# Designing a minibinder against a lipoyl-binding domain-containing protein

The target is a lipoyl-binding domain-containing protein from Planctomycetaceae.

Target sequence: MPRHFPTEPDFNPQETTALTAPHPGIDPAVEISGEITAWYLRNSEEFAAGDLLYQITWPGLVIDVSAETSGLLVRILAKLRDPVEPGQQVALVQLTNTI

Starting minibinder: SLSPKEVAFYLFMAHPLKYAVENGGQFVLGEARLRIEKSDSYEERKRKMAEAAREDEEFREFFYTVLKLFRENDYPEFRELKKFMEEVDELLQ

The two are predicted to dock like this:
Amino acid sequence: MPRHFPTEPDFNPQETTALTAPHPGIDPAVEISGEITAWYLRNSEEFAAGDLLYQITWPGLVIDVSAETSGLLVRILAKLRDPVEPGQQVALVQLTNTI
Amino acid sequence: SLSPKEVAFYLFMAHPLKYAVENGGQFVLGEARLRIEKSDSYEERKRKMAEAAREDEEFREFFYTVLKLFRENDYPEFRELKKFMEEVDELLQ
């Protein structure tokens, strides 16, 4: 197969990292739980910087989390309606190394 | 005068308010909503909070209760929020 070129993703180098739930600024001594109230993407979907990724709802606060860079949503770890703590991993992503 | 439990409630809720004002987000109190966008200017954020206080009695009562606590006590973590709320109070005049 001398002229076969495999299809590769646009992300280079390939590095998987975790997105974590934001800290709502509550005193760390006060235990607080949030809830995933929306996902705007599915596994294996690409996103651009600024795209909405998910919504998390805390007591008194609703946050739409947007992407800081372009990337690929590899796997959702905290699903719709899951409880989450500040700093909990919510997704695995691959971020672009844009030149 | 506020009981210790009531003070704890208002300070607990001051944190999500601080977060929304500083970072963007939607602050929620009962049926009241205050939505701050990350792109909002400082002045637009003040206008939005003033509008929420004019439109919703529960938020207005919350706003003035928290501001009173901030004036009567020094909470280092809330000094910037206090300044912001004092400027909003000026708009409400």

All structures and binding effects described here come from computation, and none has been measured.

## The first helix

What happens when M13, in the binder's first helix, becomes isoleucine? M13I is predicted to be severely damaging, and the starting design is kept. The methionine only grazes target G60, yet the mutant cannot be placed on the target with any confidence. So faint a contact does not explain the loss. Isoleucine branches close to the backbone, and this position may need a slimmer, more flexible side chain.

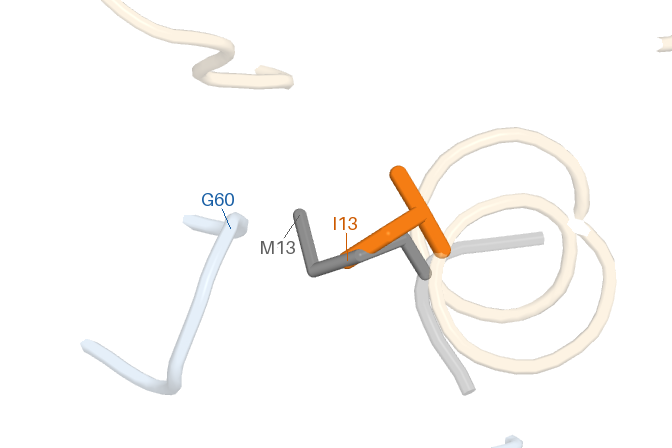
M13I beside target G60, with the old side chain in gray, the new one in orange and target residues in blue. Here and below, any dashes link polar atoms that lie close in one sampled model; the text follows the consensus of the predictions, so the two can differ.

How does the binder fare with P16M, a turn further along the helix? Predicted affinity rises, and this mutant becomes the best design so far. The proline lies against target G60 and L61, while the methionine keeps L61 and reaches P24 in place of G60. A longer nonpolar side chain probably fits this hydrophobic patch better. Replacing proline also restores a backbone NH, which may suit the helix.

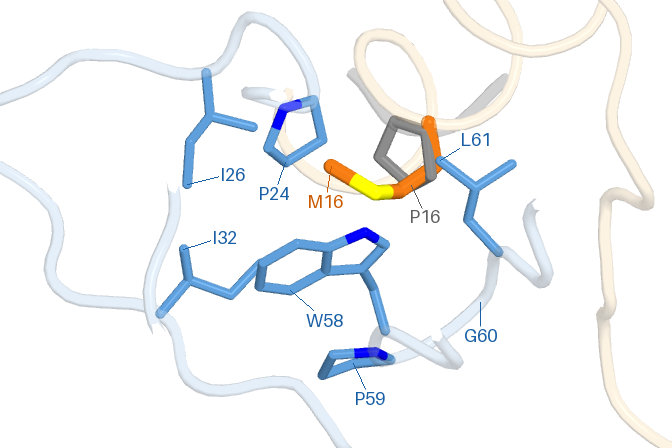
P16M with target residues including P24, G60 and L61.

With M16 in place, what does a hydroxyl on the binder's F12 do? F12Y is computed to be favorable and is carried forward. In this background the phenylalanine rests on target I26, I32 and P59. Tyrosine keeps that packing and adds a hydrogen bond to the backbone of P59, while the binder's M16 gains contact with target G60. The likely benefit is a polar anchor added without giving up the ring's nonpolar contacts.

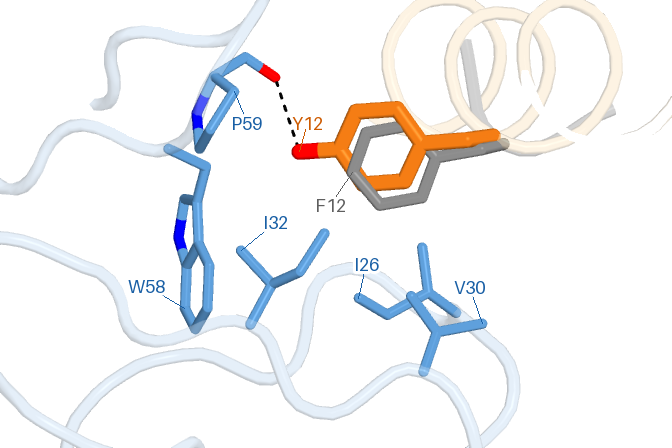
F12Y among target I26, V30, I32, W58 and P59.

## The strands and the neighboring helix

Does a larger side chain matter at V28, in the binder's first strand? V28F is predicted to be tolerated, with no clear gain, so valine stays. Valine touches target G60 and forms a backbone-to-backbone hydrogen bond with it. Phenylalanine preserves both interactions and spreads over target T57, P59, L61 and V62 as well. The broader footprint brings no predicted benefit, which suggests that the shared backbone bond matters more here than side-chain size.

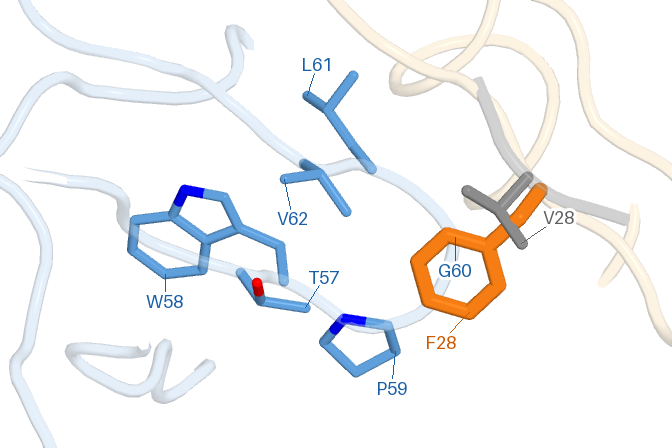
V28F along the target stretch from T57 to V62.

Back on the helix, how does methionine compare with the binder's Y12? Y12M ranks lower than the best design so far. Tyrosine's packing against target I26, I32 and P59 shrinks to a glancing touch on I26, and the hydrogen bond to P59 disappears. The binder's M16 also loses target G60. Methionine is hydrophobic, but a flexible chain seems a poor substitute for a broad, rigid ring at this site.

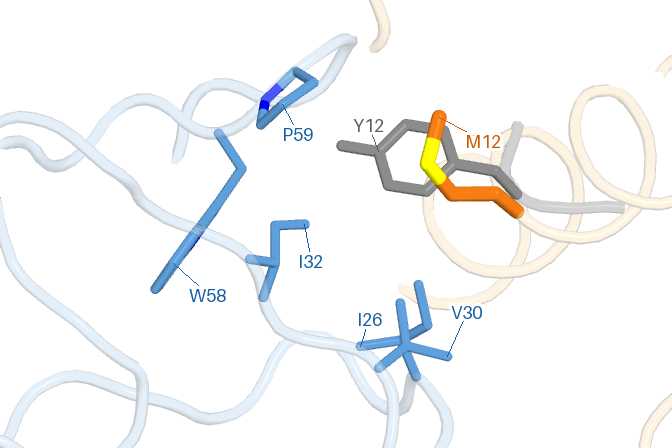
Y12M near target I26, I32 and P59.

What does a negative charge do at Q26, in the binder's first strand? Q26D leaves predicted affinity about level and is not adopted. Glutamine and aspartate both hydrogen-bond through their backbone to the backbone of target V62, an interaction that needs no particular side chain. Elsewhere, the binder's Y19 picks up target P22, and the binder's R35 loses its salt bridge to target D64. Those shifts may offset each other, or both may matter little.

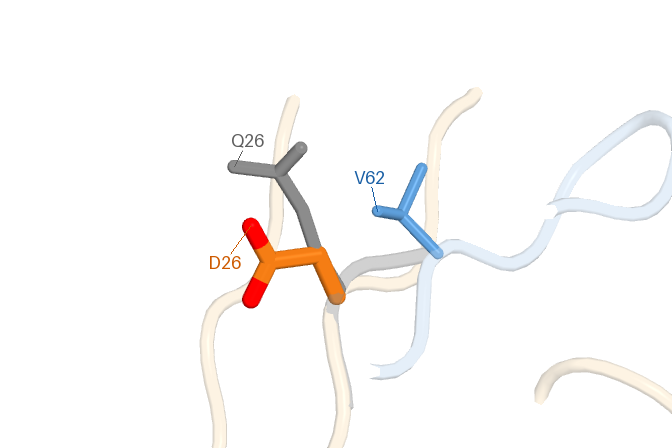
Q26D opposite target V62.

And what about a nonpolar side chain at the same position? Q26M is also predicted to be tolerated without an advantage, so glutamine remains. Methionine retains the backbone hydrogen bond to target V62 and adds packing against that residue. With amide, acidic and nonpolar side chains ranking alike, the strand pairing appears to be this position's main contribution.

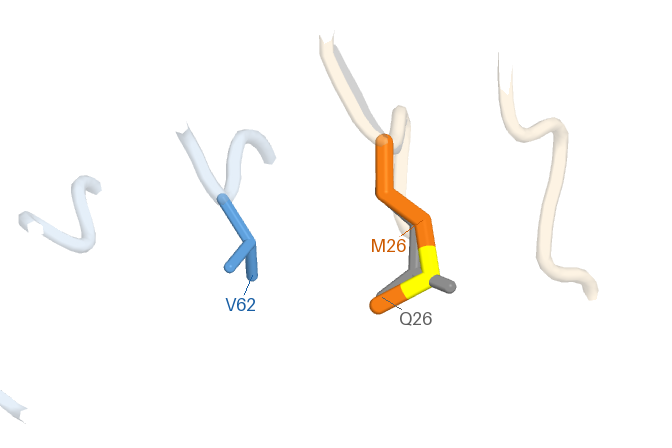
Q26M next to target V62.

What follows if R35, in the binder's second strand, becomes isoleucine? R35I ranks about the same as the best design so far, which stays unchanged. Arginine forms a salt bridge with target D64, whereas isoleucine makes no lasting contact with the target. Charged groups give up favorable interactions with water when they pair, and that may be why this bridge is worth little overall.

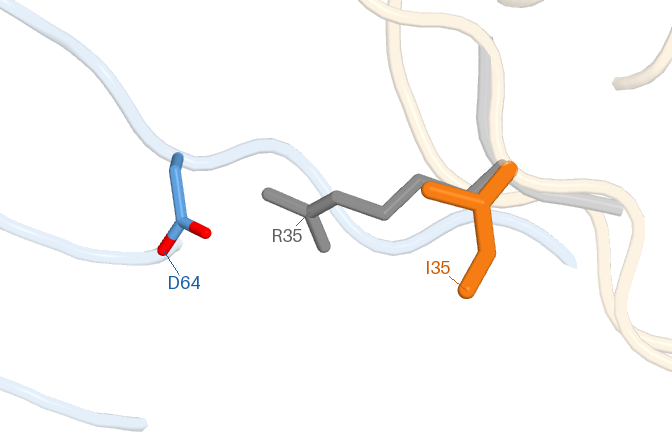
R35I and target D64.

How does a branched hydrophobic residue do in place of the binder's Y12? With Y12I, predicted affinity falls, and tyrosine is retained. Isoleucine meets target V30, but gives up I26, I32 and P59, along with the hydrogen bond. The binder's M16 trades target G60 for W58. The shorter side chain apparently cannot span the surface that the ring covers, and the new contacts do not seem to compensate.

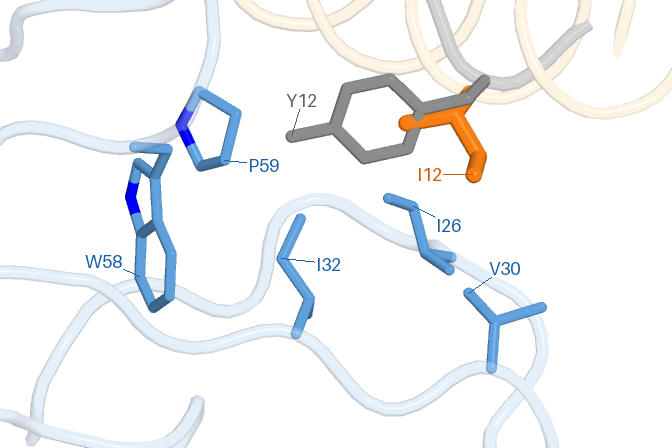
Y12I among target I26, V30, I32, W58 and P59.

## Around the target's G60 and P59

What is the effect of shrinking F27, in the binder's first strand, to valine? F27V is computed to be roughly neutral and is not taken forward. Phenylalanine only brushes target G60, and valine is just as marginal against G60 and L61. The binder's M16 loses its contact with target G60 at no evident cost. Valine is well suited to strands, which may help it stand in for the ring.

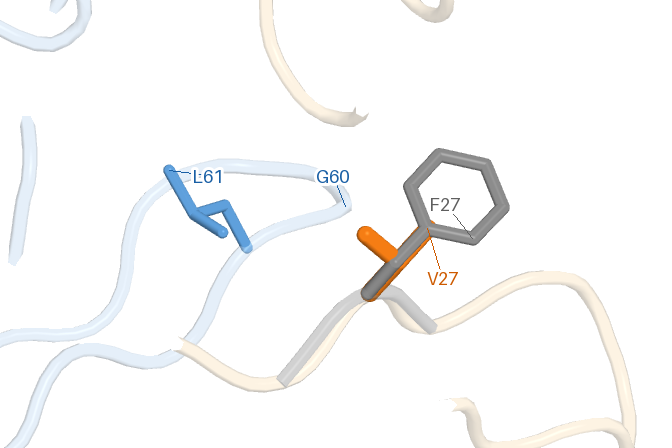
F27V near target G60 and L61.

What if the binder's F27 keeps its ring and gains a hydroxyl? F27Y is computed to be unfavorable, so phenylalanine stays. Both residues make only faint contact with target G60, and the contacts therefore leave the result unexplained. The hydroxyl may sit poorly within the binder itself. The substitution that is predicted to help at position 12, where it finds a hydrogen-bond partner on the target, finds none there at position 27.

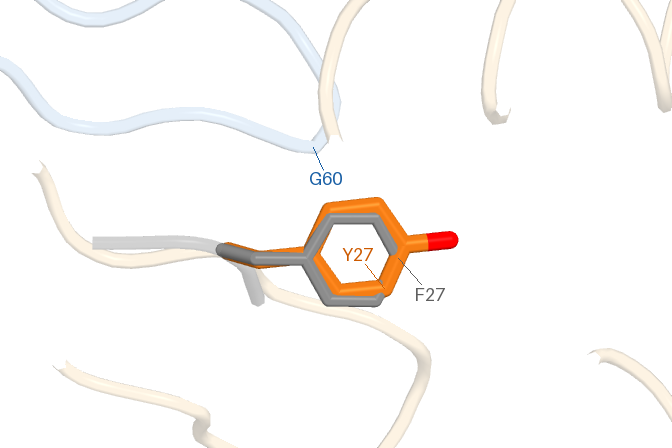
F27Y beside target G60.

How does the binder's M13 respond to an acidic replacement? Predicted affinity is lower for M13E, and the edit is dropped. In the best design so far, methionine sits against target G60, while glutamate scarcely reaches it. Glycine has no side chain with which to balance a charge, so a carboxylate is plausibly a poor neighbor. Together with the isoleucine mutant, this suggests a need for a side chain that is both nonpolar and unbranched.

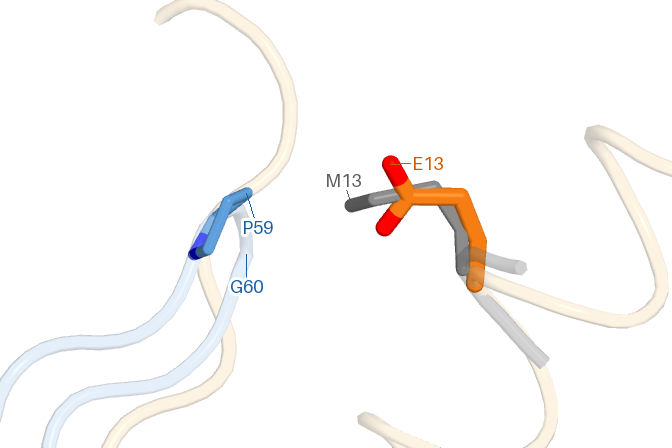
M13E near target P59 and G60.

What happens when the binder's Y12 is cut back to alanine? Y12A is predicted to be strongly damaging and is set aside. The packing on target I26, I32 and P59 and the hydrogen bond all vanish, leaving alanine with no stable target contact. The binder's M16 shifts from target G60 to I26. The drop exceeds those for methionine and isoleucine, consistent with nonpolar bulk doing part of the job and an aromatic ring doing it better.

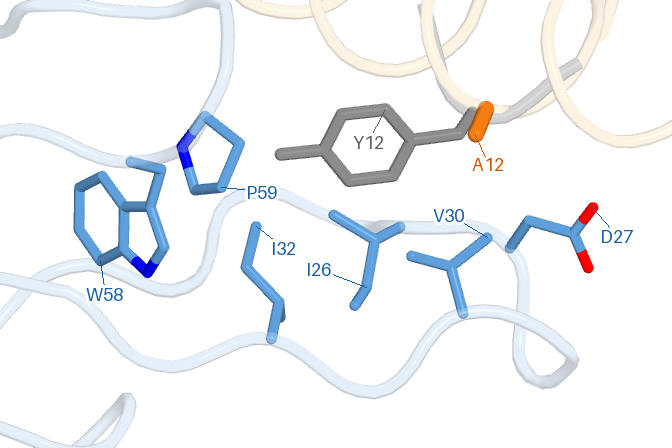
Y12A with target residues including I26, I32 and P59.

## The target's P24–I26 loop and the binder's first strand

How does glutamine compare with H15, in the binder's first helix? H15Q is predicted to be advantageous, and it joins M16 and Y12 in the best design so far. Histidine hydrogen-bonds to the backbone of target G25 and lies against G25 and I26. Glutamine still touches G25 but bonds to the backbone of P24, while the binder's M16 gains contact with target I26. The flexible amide may meet the loop at a better angle and leave room for the methionine, though these effects cannot be separated.

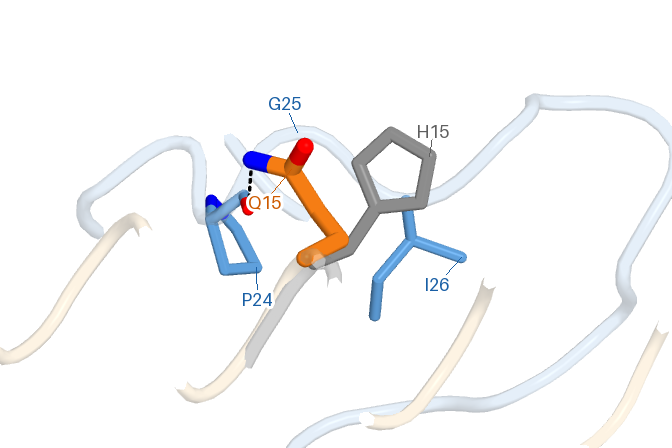
H15Q at the target loop formed by P24, G25 and I26.

Does the binder edit Q26M behave differently now that Q15 is present? The mutant again ranks about level with the best design so far, and glutamine is kept. As before, methionine holds the backbone hydrogen bond to target V62 and adds side-chain contact with it. The same outcome in both backgrounds supports the inference that extra packing here contributes little.

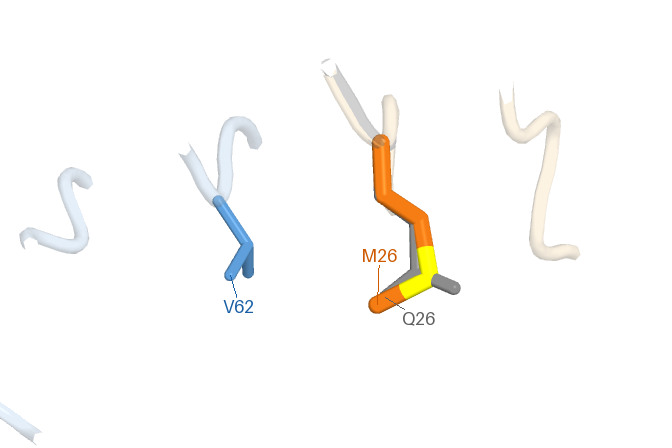
Q26M beside target V62, in the design carrying Q15.

What does an aromatic ring do in place of the binder's Q15? With Q15F, predicted affinity falls sharply, so glutamine stays. Phenylalanine lies against target G25 and I26 but cannot replace the hydrogen bond to P24, and the binder's M16 loses target I26. Histidine touches the same residues as phenylalanine, yet also bonds to the loop. The comparison suggests that this stretch of target backbone needs a polar partner.

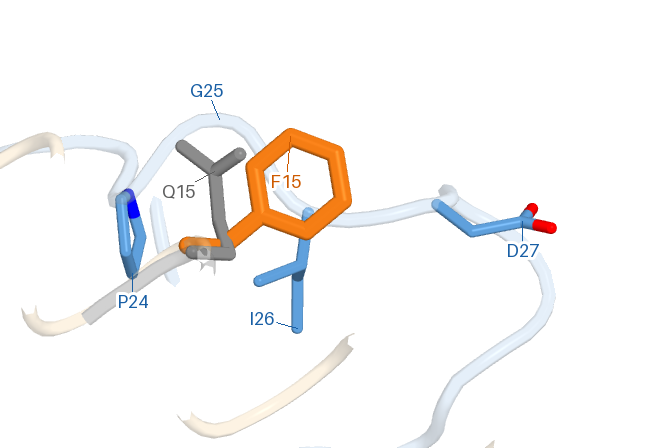
Q15F against target P24, G25, I26 and D27.

How does a charge fare at the binder's F27? F27E ranks far lower and is not kept. Phenylalanine skims target G60, and glutamate skims G60 and L61. Meanwhile, contact with target I26 passes from the binder's M16 to its Q15. These modest changes do not readily account for so large a drop. One possibility is that position 27 supports the binder's own nonpolar packing, which a carboxylate would disturb.

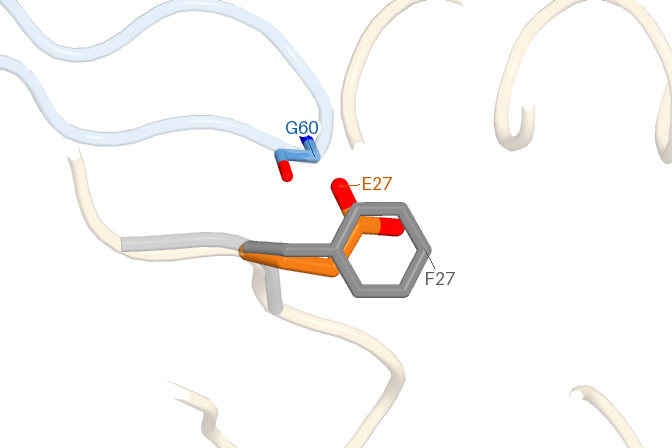
F27E near target G60.

And how does leucine do at the binder's position 27? F27L is predicted to be damaging, though less so than glutamate, and phenylalanine is retained. Leucine makes only slight contact with target G60 and L61, and the binder's M16 loses G60. The tolerated valine mutant shows the same pattern, so contacts do not explain the difference. Being nonpolar appears insufficient, and shape or strand preference may also count.

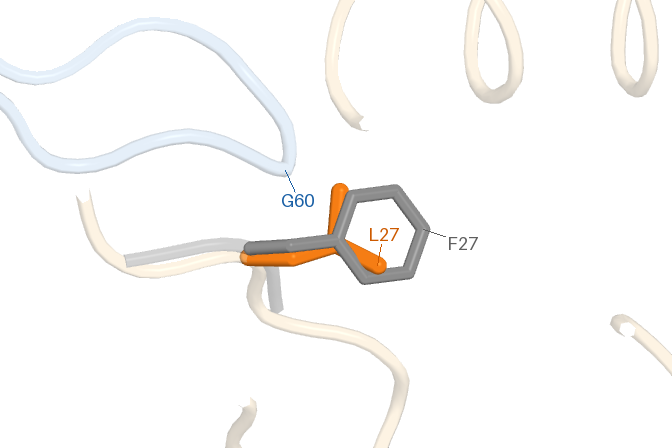
F27L near target G60.

## What this target wants from a binder

The best design overall carries F12Y, H15Q and P16M. It ranks far higher than the starting design, and its interface is predicted with confidence.

Final minibinder: SLSPKEVAFYLYMAQMLKYAVENGGQFVLGEARLRIEKSDSYEERKRKMAEAAREDEEFREFFYTVLKLFRENDYPEFRELKKFMEEVDELLQ

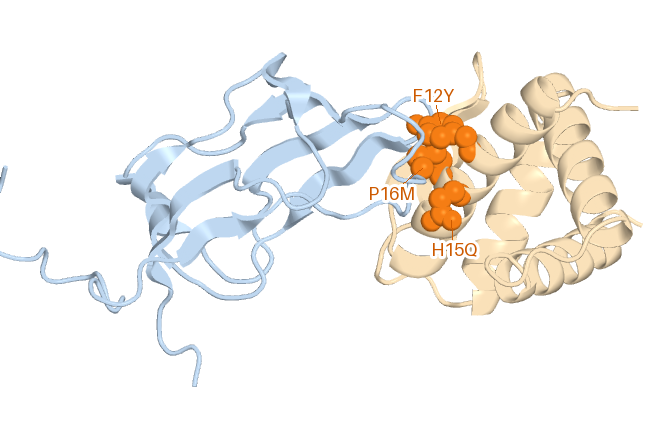
The whole final complex, with the target in pale blue, the binder in pale orange and the side chains that differ from the start as orange spheres.

The predictions favor a helix that combines nonpolar packing with hydrogen bonds to the target's loop backbone. Binder position 12 does best with tyrosine, which covers target I26, I32 and P59 and bonds to the backbone of P59. Position 15 favors a hydrogen-bonding side chain, with glutamine reaching the backbone of target P24. Methionine suits position 13, against target G60, and position 16, against target I26, G60 and L61. The binder's Y19 rests on target P24, L61 and I63, but no edit tests its importance.

Alongside the helix, binder positions 26 and 28 pair through their backbones with target V62 and G60. They accept the side chains tried, and added packing brings no predicted gain. The salt bridge from binder R35 to target D64 appears dispensable. Binder position 27 is selective despite its marginal contact, favoring phenylalanine or valine.

The predictions argue against removing the ring at binder position 12, placing isoleucine or glutamate at 13, putting phenylalanine at 15, and using tyrosine, leucine or especially glutamate at 27.